The chemical problem at this site on the epoxide hydrolase of Colletotrichum higginsianum is how to cover a surface built largely from loops, where many carboxylates and a lysine lie among prolines and other nonpolar side chains. Any polar group that a binder strips of water needs a new partner in return.

Target sequence: MSETDLSVLCGYDWHWDSKNENIITFGEDGSGKLICRAELNVWIAAEFDWKLLGIGANKQQSDEDKRWWRSGRNVDPRTETVLMLEMTLTKRRIPSLGEADMSRYTINEDILTDDAFKSKRMHITLETGTFGTQFDARQKEELPETPKFKYRLTFDVSPYPKRNQWKDPDGAPDAMKFWEWTQFCGCQIG

Starting minibinder, 66 residues: GEREKRKVLRALYDIEIRLENMQAINDSRAEHAKSREKKEILREIERIIRALLRIVRALKERVRAA

Here is the predicted structure of the unmutated complex.
């Protein structure tokens, strides 16, 4: 297990959007935070527990020993690491909307079924490069002033609960489809 | 300057996108509404959202052209 890969995972807030509204974080202590917001509402503001189950083989480009030809100069030095995690969403609330105490809000277990709080396994691909958020990439046209990030996490299963794990998915969940949100960016560089 | 123009334009795009999301949310609720009274309220909200979108889009184009 590479210290560098785990340091990156735990070292940044991971943004689905460029508005600091939809974020996942991983704590070195095996805790994490998940925030799900849309349009003046919060649906999830919760801690989760997580474990690293394994690290897959990195996809790395071969480094050739000799460069005596032109074709070798177009090499993208991007590195990918695949992590297998077990994640368990909890009912422990975290601050959101500038509020230290979210007790008055209808969130987390109030809107999610019990099944949403069971453990799930996922593969997360960590990439180094230059990335925009999934939010920006989904817009009809390129937006001005889009932020860029050094790292991207891609989840094979969204960290947000599946449709059938919402008690009443009508409205924002069905309109936004949080369970399709799978790419999160860290370390803003521009 | 051009830099401030781009920042203002981004803010207007952000407002437009939020209104479009609210429109999608409202449409989903109206599709599942069961009472006539609730449907009427959602229809009024739709009219307001459409009016705001027209205003924001017009302002966005004025800023783009300036």
């Amino acid at each position: 297990m590479s210290e560098t890969d785990l340091s990156v995972l735990c070292g940044y807030d991971w943004h689905w959007d460029s508005k600091n509204e939809n974020i996942i974080t991983f704590g070195e202590d095996g805790s994490g935070k998940l925030i799900c917001r849309a349009e003046l509402n919060v649906w999830i503001a919760a801690e989760f527990d997580w474990k690293l189950l394994g690290i897959g083989a990195n996809k790395q480009q071969s480094d050739e020993d000799k460069r005596w030809w032109r074709s070798g100069r177009n090499v993208d030095p991007r590195t990918e690491t695949v992590l297998m995690l077990e994640m368990t969403l909890t009912k422990r609330r975290i601050p959101s909307l500038g509020e230290a105490d979210m007790s008055r809000y209808t969130i987390n277990e109030d809107i999610l079924t019990d099944d949403a709080f069971k453990s799930k396994r996922m593969h997360i691909t960590l990439e180094t490069g230059t990335f925009g958020t999934q939010f920006d990439a989904r817009q009809k046209e390129e937006l001005p002033e889009t932020p860029k990030f050094k790292y991207r996490l891609t989840f094979d299963v969204s960290p947000y609960p599946k449709r059938n794990q919402w008690k009443d998915p009508d409205g924002a969940p069905d309109a936004m489809k949080f369970w399709e949100w799978t790419q999160f960016c860290g370390c803003q560089i521009g | 300057g051009e830099r401030e123009k781009r920042k203002v334009l981004r803010a207007l795009y952000d407002i437009e996108i939020r209104l479009e999301n609210m429109q999608a949310i409202n449409d989903s609720r109206a599709e599942h509404a069961k009472s006539r009274e609730k449907k009427e309220i959602l229809r009024e909200i739709e009219r307001i959202i459409r009016a705001l979108l027209r205003i924001v889009r017009a302002l966005k184009e004025r800023v783009r052209a300036a």

The structures and binding effects described here all come from computation, and none has been measured.

The binder lays its first helix across the site. Near one end, its Arg6, Leu9, Arg10 and Tyr13 meet the target loop from Glu141 to Glu145. In the middle, its Asp14 and Arg18 face target Lys19, Glu21 and Glu39, and farther along its Ile25, Ser28 and His32 reach target Asp170 to Ala172. Each design is made from the best one so far, which I call the template, and compared with it. Mutations always refer to the binder.

The first design, Arg6His/Arg10Glu/Ile17Lys/Arg29Lys, comes out far behind in the prediction. In the template, Arg6 pairs with target Glu145, while Arg10 pairs with target Asp136 and hydrogen-bonds to Ser18 and the backbone of Pro144 and Glu145. Ile17 rests against target Phe135, Gln139 and Leu143, and Arg29 only grazes target Gly171. The mutant cannot be placed reliably on the target. An acid beside Asp136 and a charge in a largely nonpolar patch are both plausible liabilities, but no single mutation can be blamed.

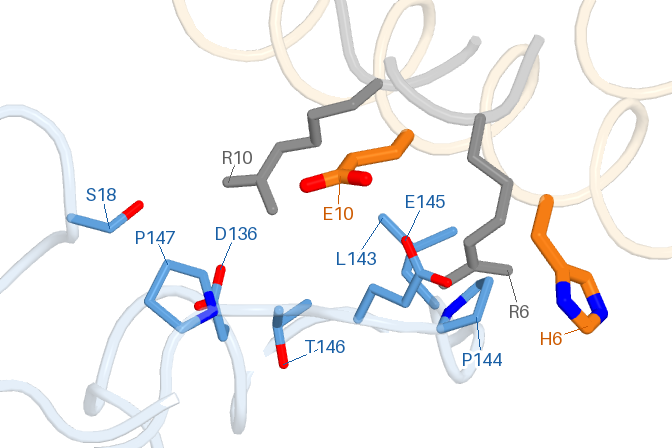
Arg10Glu and Arg6His, with old side chains in gray, new ones in orange and target residues, including Ser18, Asp136 and Glu145, in blue. In every panel, a dashed line is a polar contact in that particular model; some don't hold up in repeat predictions, and the text doesn't count them.

Leu12Ile is expected to give a stronger binder, and it enters the template. Neither side chain at this first-helix position keeps in contact with the target. Elsewhere, Arg64 on the binder's second helix gains a salt bridge to target Glu141, and binder Asp14 loses touch with target Lys19. A small shift in how the helices sit could be responsible, though the contacts do not establish it.

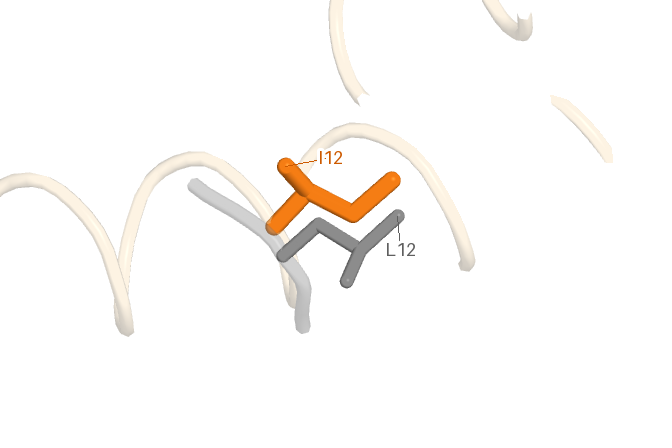
Leu12Ile, with no target residue near enough to be drawn.

With Asn21Asp, the design comes out behind in the prediction. Asn21, midway along the first helix, hydrogen-bonds to target Glu39 and lies against Met176, whereas aspartate keeps only the methionine contact. Binder Arg18 also loses its salt bridge to Glu39, although Arg29 picks one up and Asp14 again touches target Lys19. Replacing an amide donor with a carboxylate probably sets up repulsion with Glu39.

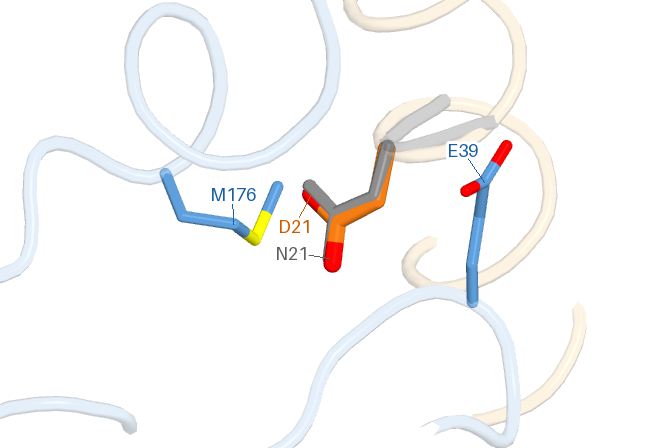
Asn21Asp beside target Glu39 and Met176.

One residue along, Met22Lys comes out ahead in the prediction and is carried forward. Methionine merely leans on target Glu39, while lysine offers a similarly long chain ending in a positive charge and forms a salt bridge. Binder Asn21 gives up its contacts with Glu39, and binder Asp14 gains a salt bridge to target Lys19. The new ion pairs appear to outweigh the lost hydrogen bond.

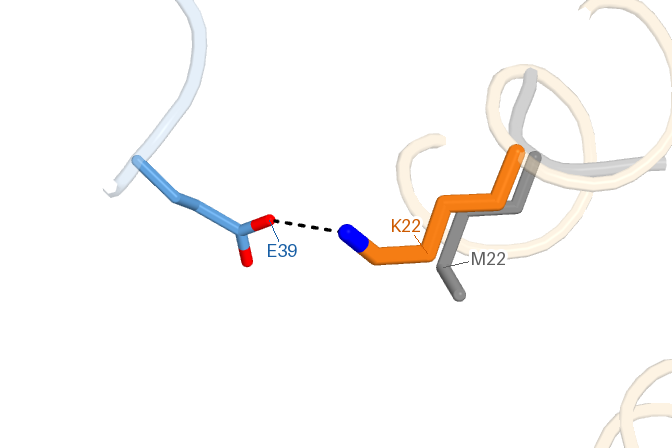
Met22Lys beside target Glu39.

The combination Ser28Asn/Arg29Leu/Glu40Lys/Arg62Ala is expected to be a stronger binder and becomes the template. Asn28 hydrogen-bonds to the backbone of target Gly171 just as serine does, and Leu29 takes over the arginine's contact with that glycine. Binder positions 40 and 62, on the second helix, have no lasting contact with the target before or after. The contacts therefore leave the gain unexplained, and the credit belongs to the set.

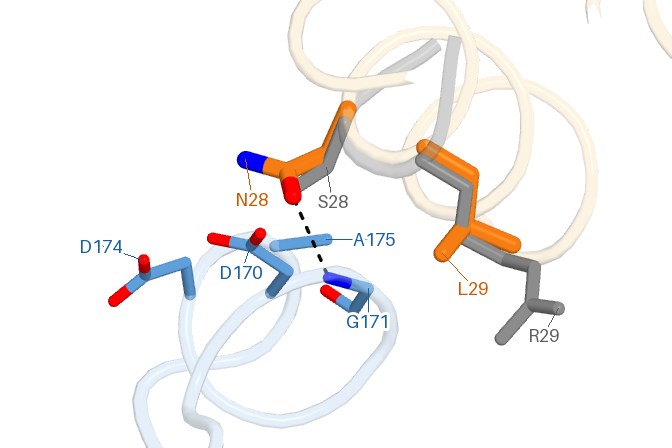
Ser28Asn and Arg29Leu near target Asp170, Gly171, Asp174 and Ala175.

Asp14Arg puts the design far behind in the prediction. The template's aspartate forms a salt bridge with target Lys19, and with arginine there is no dependable model of the complex. The likely cause is that a bulkier, positive side chain now confronts the lysine, turning attraction into repulsion.

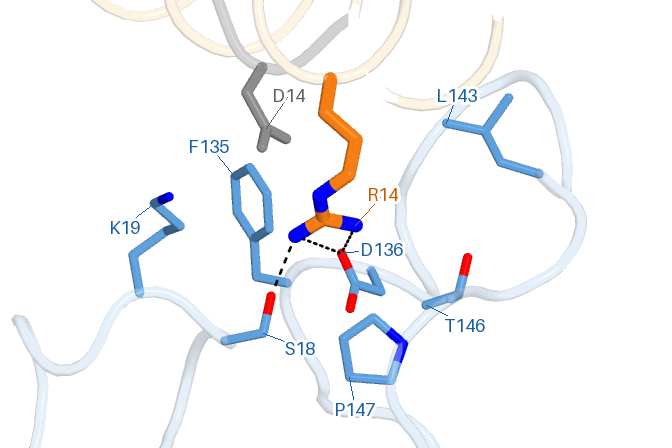
Asp14Arg among target residues including Ser18, Lys19, Phe135 and Asp136.

On the second helix, Arg64Leu comes out about level in the prediction, so the template stays. Leucine loses the salt bridge to target Glu141 and finds no other partner. The contact of binder Leu9 with target Pro144 also goes, as does the hydrogen bond from binder Arg10 to the backbone of target Glu145. The bridge seems to be worth little, as is common for ion pairs at the rim of an interface.

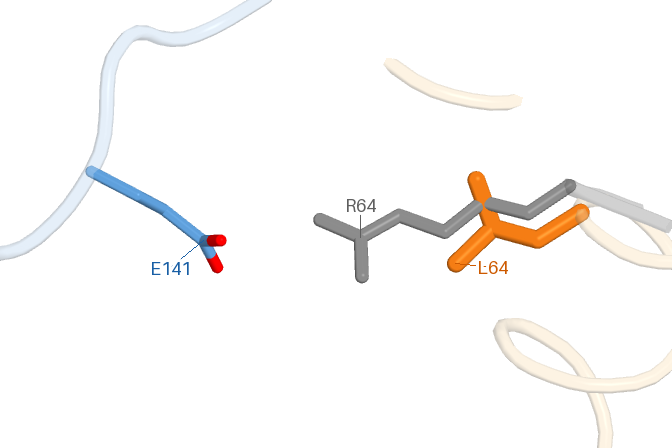
Arg64Leu near target Glu141.

A much weaker binder is expected from Tyr13Arg. The tyrosine lies along target Glu141, Leu143 and Pro144 and hydrogen-bonds to the glutamate. Arginine retains only Leu143 and forms no salt bridge with Glu141 despite its charge, while binder Leu9 slips off Pro144. I infer that this loop suits a flat ring with a polar tip, which a flexible cation cannot imitate.

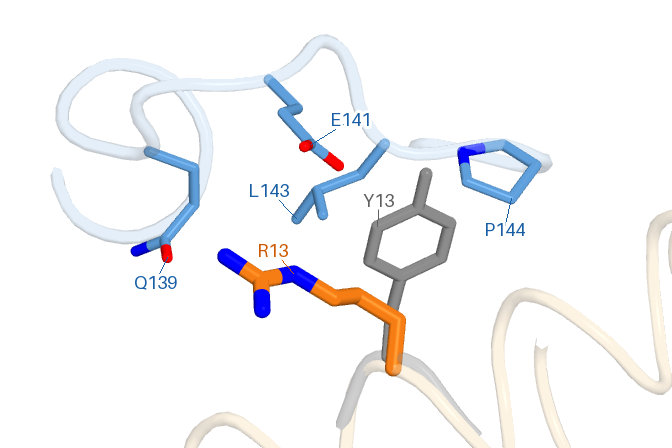
Tyr13Arg with target Gln139, Glu141, Leu143 and Pro144.

Asn21Val comes out far behind in the prediction. Valine touches target Met176 as asparagine does, but binder Ile25 loses its own contact with that methionine. Farther away, binder Lys7 leaves target Glu145, and Arg10 trades its hydrogen bond to the Glu145 backbone for one to target Thr146. A side chain branched so close to the backbone may alter how the whole helix is seated.

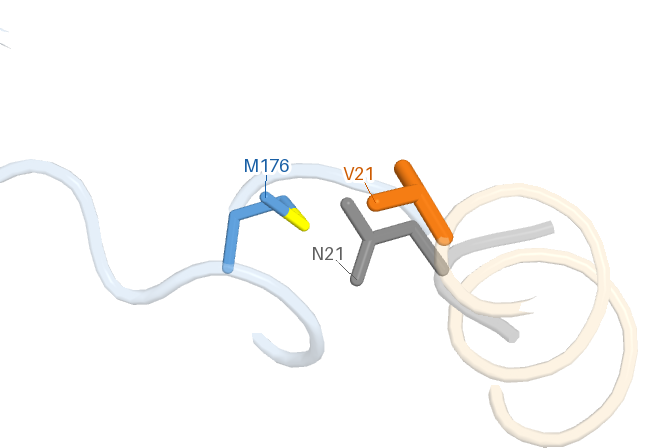
Asn21Val beside target Met176.

At the same position, Asn21Gly is expected to make a weaker binder. Glycine scarcely reaches target Met176, and its flexibility generally destabilizes a helix, so either effect could contribute. Since valine keeps the contact and still carries a large penalty, touching Met176 cannot be all that matters here.

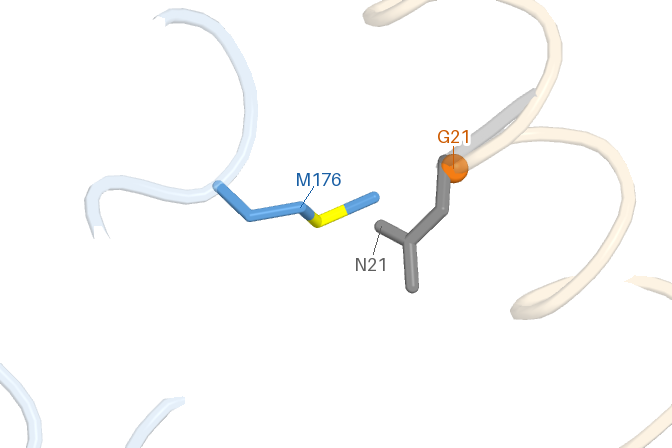
Asn21Gly beside target Met176.

The reversion Lys22Met comes out behind in the prediction. The salt bridge to target Glu39 becomes a simple packing contact, and binder Asn21 recovers its hydrogen bond to that glutamate. This mirrors the earlier exchange and supports the idea that Glu39 is better served by the lysine's charge than by the neutral amide.

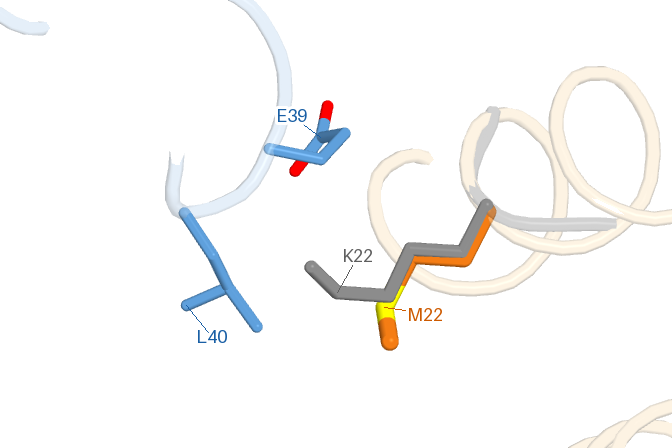
Lys22Met with target Glu39 and Leu40.

The Arg10Met design is expected to be a far weaker binder. Methionine still lies against target Pro144 and Glu145, but it loses Leu143, the salt bridge to Asp136, and the hydrogen bonds to Ser18 and the loop backbone. Binder Lys7 and Asp14 also lose packing, while Ile25 gains a contact with target Trp43. A long side chain is apparently not enough: the guanidinium group seems to matter because it ties together separate segments of the target.

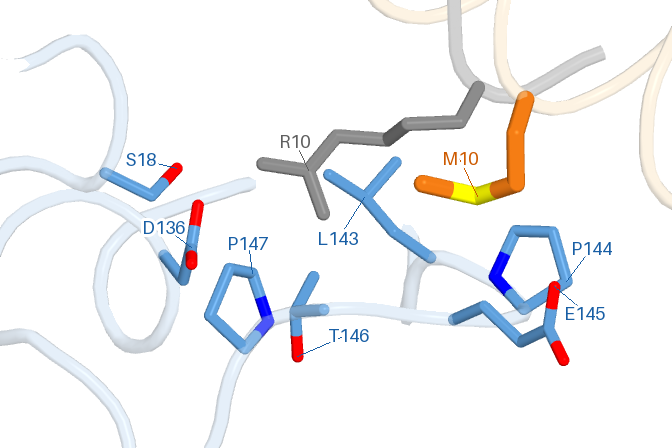
Arg10Met among target residues including Ser18, Asp136, Pro144 and Glu145.

Tyr13Glu comes out far behind in the prediction, with no trustworthy arrangement of the complex. It removes the ring that covers target Leu143 and Pro144 and would put a carboxylate near Glu141. Repulsion may add to the cost, but since both charges fare poorly here, loss of the tyrosine is the simpler common explanation.

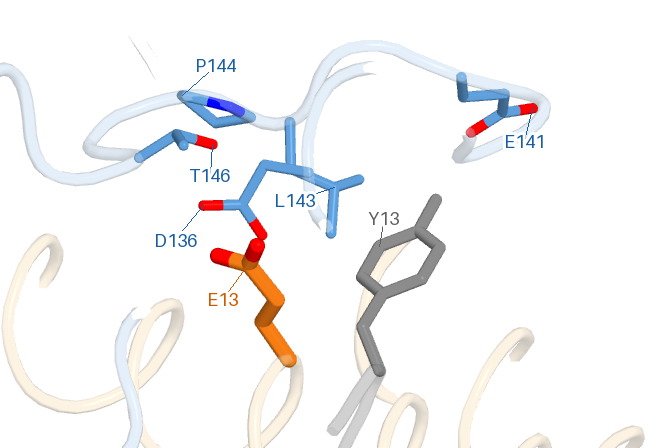
Tyr13Glu with target residues including Glu141, Leu143 and Pro144.

For Leu9Ser/Ile17Phe/Arg18Met/His32Phe, the expectation is a much weaker binder. In the template, Leu9 touches target Pro144, Ile17 fits against target Phe135, Gln139 and Leu143, Arg18 bridges target Glu21 and Glu39, and His32 rests on target Asp170. The mutant's position on the target is too uncertain to read contacts from. Lost ion pairs at 18 or crowding at 17 could each be responsible, but their effects cannot be separated from the rest.

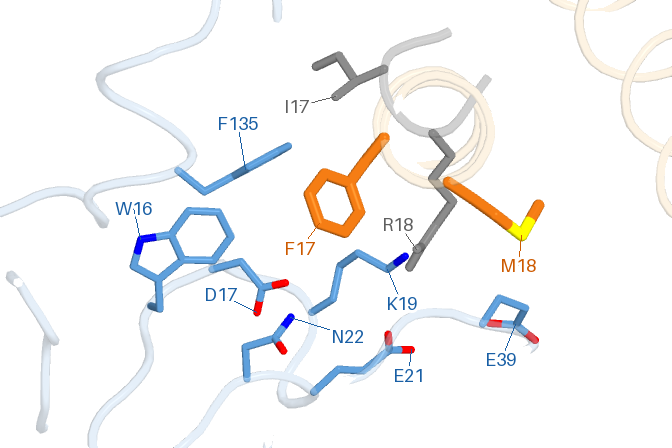
Ile17Phe and Arg18Met with target residues including Lys19, Glu21, Glu39 and Phe135.

Ile25Glu leaves the design behind in the prediction. The template's isoleucine spans target Gly171, Ala172, Ala175 and Met176. Glutamate keeps the glycine and Ala172 but loses the others, and a new contact between binder Leu29 and target Asp170 does not make up the difference. This nonpolar patch probably offers a carboxylate nothing to replace its water.

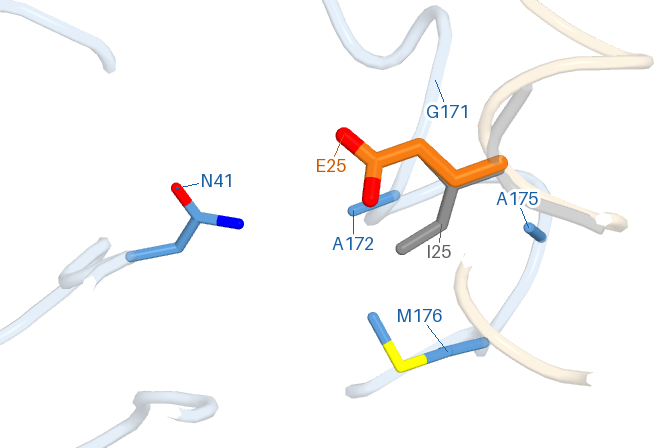
Ile25Glu with target Asn41, Gly171, Ala172, Ala175 and Met176.

Arg64Glu is expected to bind about as well as the template and is not adopted. The salt bridge to target Glu141 disappears, along with the same Leu9 and Arg10 contacts that the binder loses with leucine here. That even a charge reversal is tolerated suggests this position contributes little.

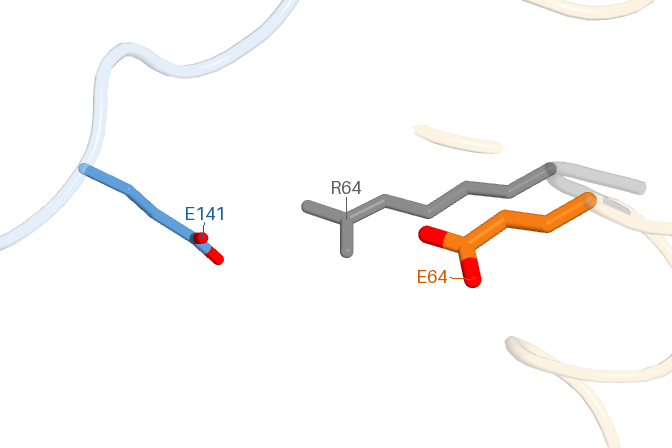
Arg64Glu near target Glu141.

The best design overall carries Leu12Ile/Met22Lys/Ser28Asn/Arg29Leu/Glu40Lys/Arg62Ala. It comes out far ahead of the starting design in the prediction, and its interface is modelled with confidence.

Final sequence: GEREKRKVLRAIYDIEIRLENKQAINDNLAEHAKSREKKKILREIERIIRALLRIVRALKEAVRAA

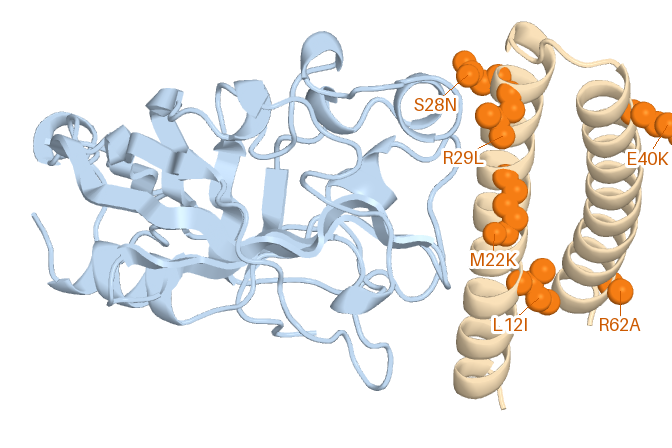
The final complex, with the target in pale blue, the binder in pale orange and the side chains that differ from the start as orange spheres.

The predictions favor a binder whose first helix matches this target's chemistry locally. The clearest preferences are for arginine at 10, engaging target Asp136, Ser18 and the loop backbone; tyrosine at 13, lying along target Glu141, Leu143 and Pro144; and aspartate at 14, opposite target Lys19. They also favor lysine at 22 for target Glu39, the neutral amide of asparagine at 21, and a nonpolar side chain such as isoleucine at 25 for target Ala175 and Met176. Binder Ile17 and Arg18 look worth keeping from their contacts, although they are changed only alongside other residues. Isoleucine at 12 is favored without direct contact, and position 64 tolerates quite different side chains.

The things to avoid are a charged replacement for the tyrosine, loss of the guanidinium at 10, acids at 21 or 25, and valine or glycine at 21. Acidic as the site is, the predictions favor positive charge only in particular places, and position 14, facing the target's lysine, is not one of them.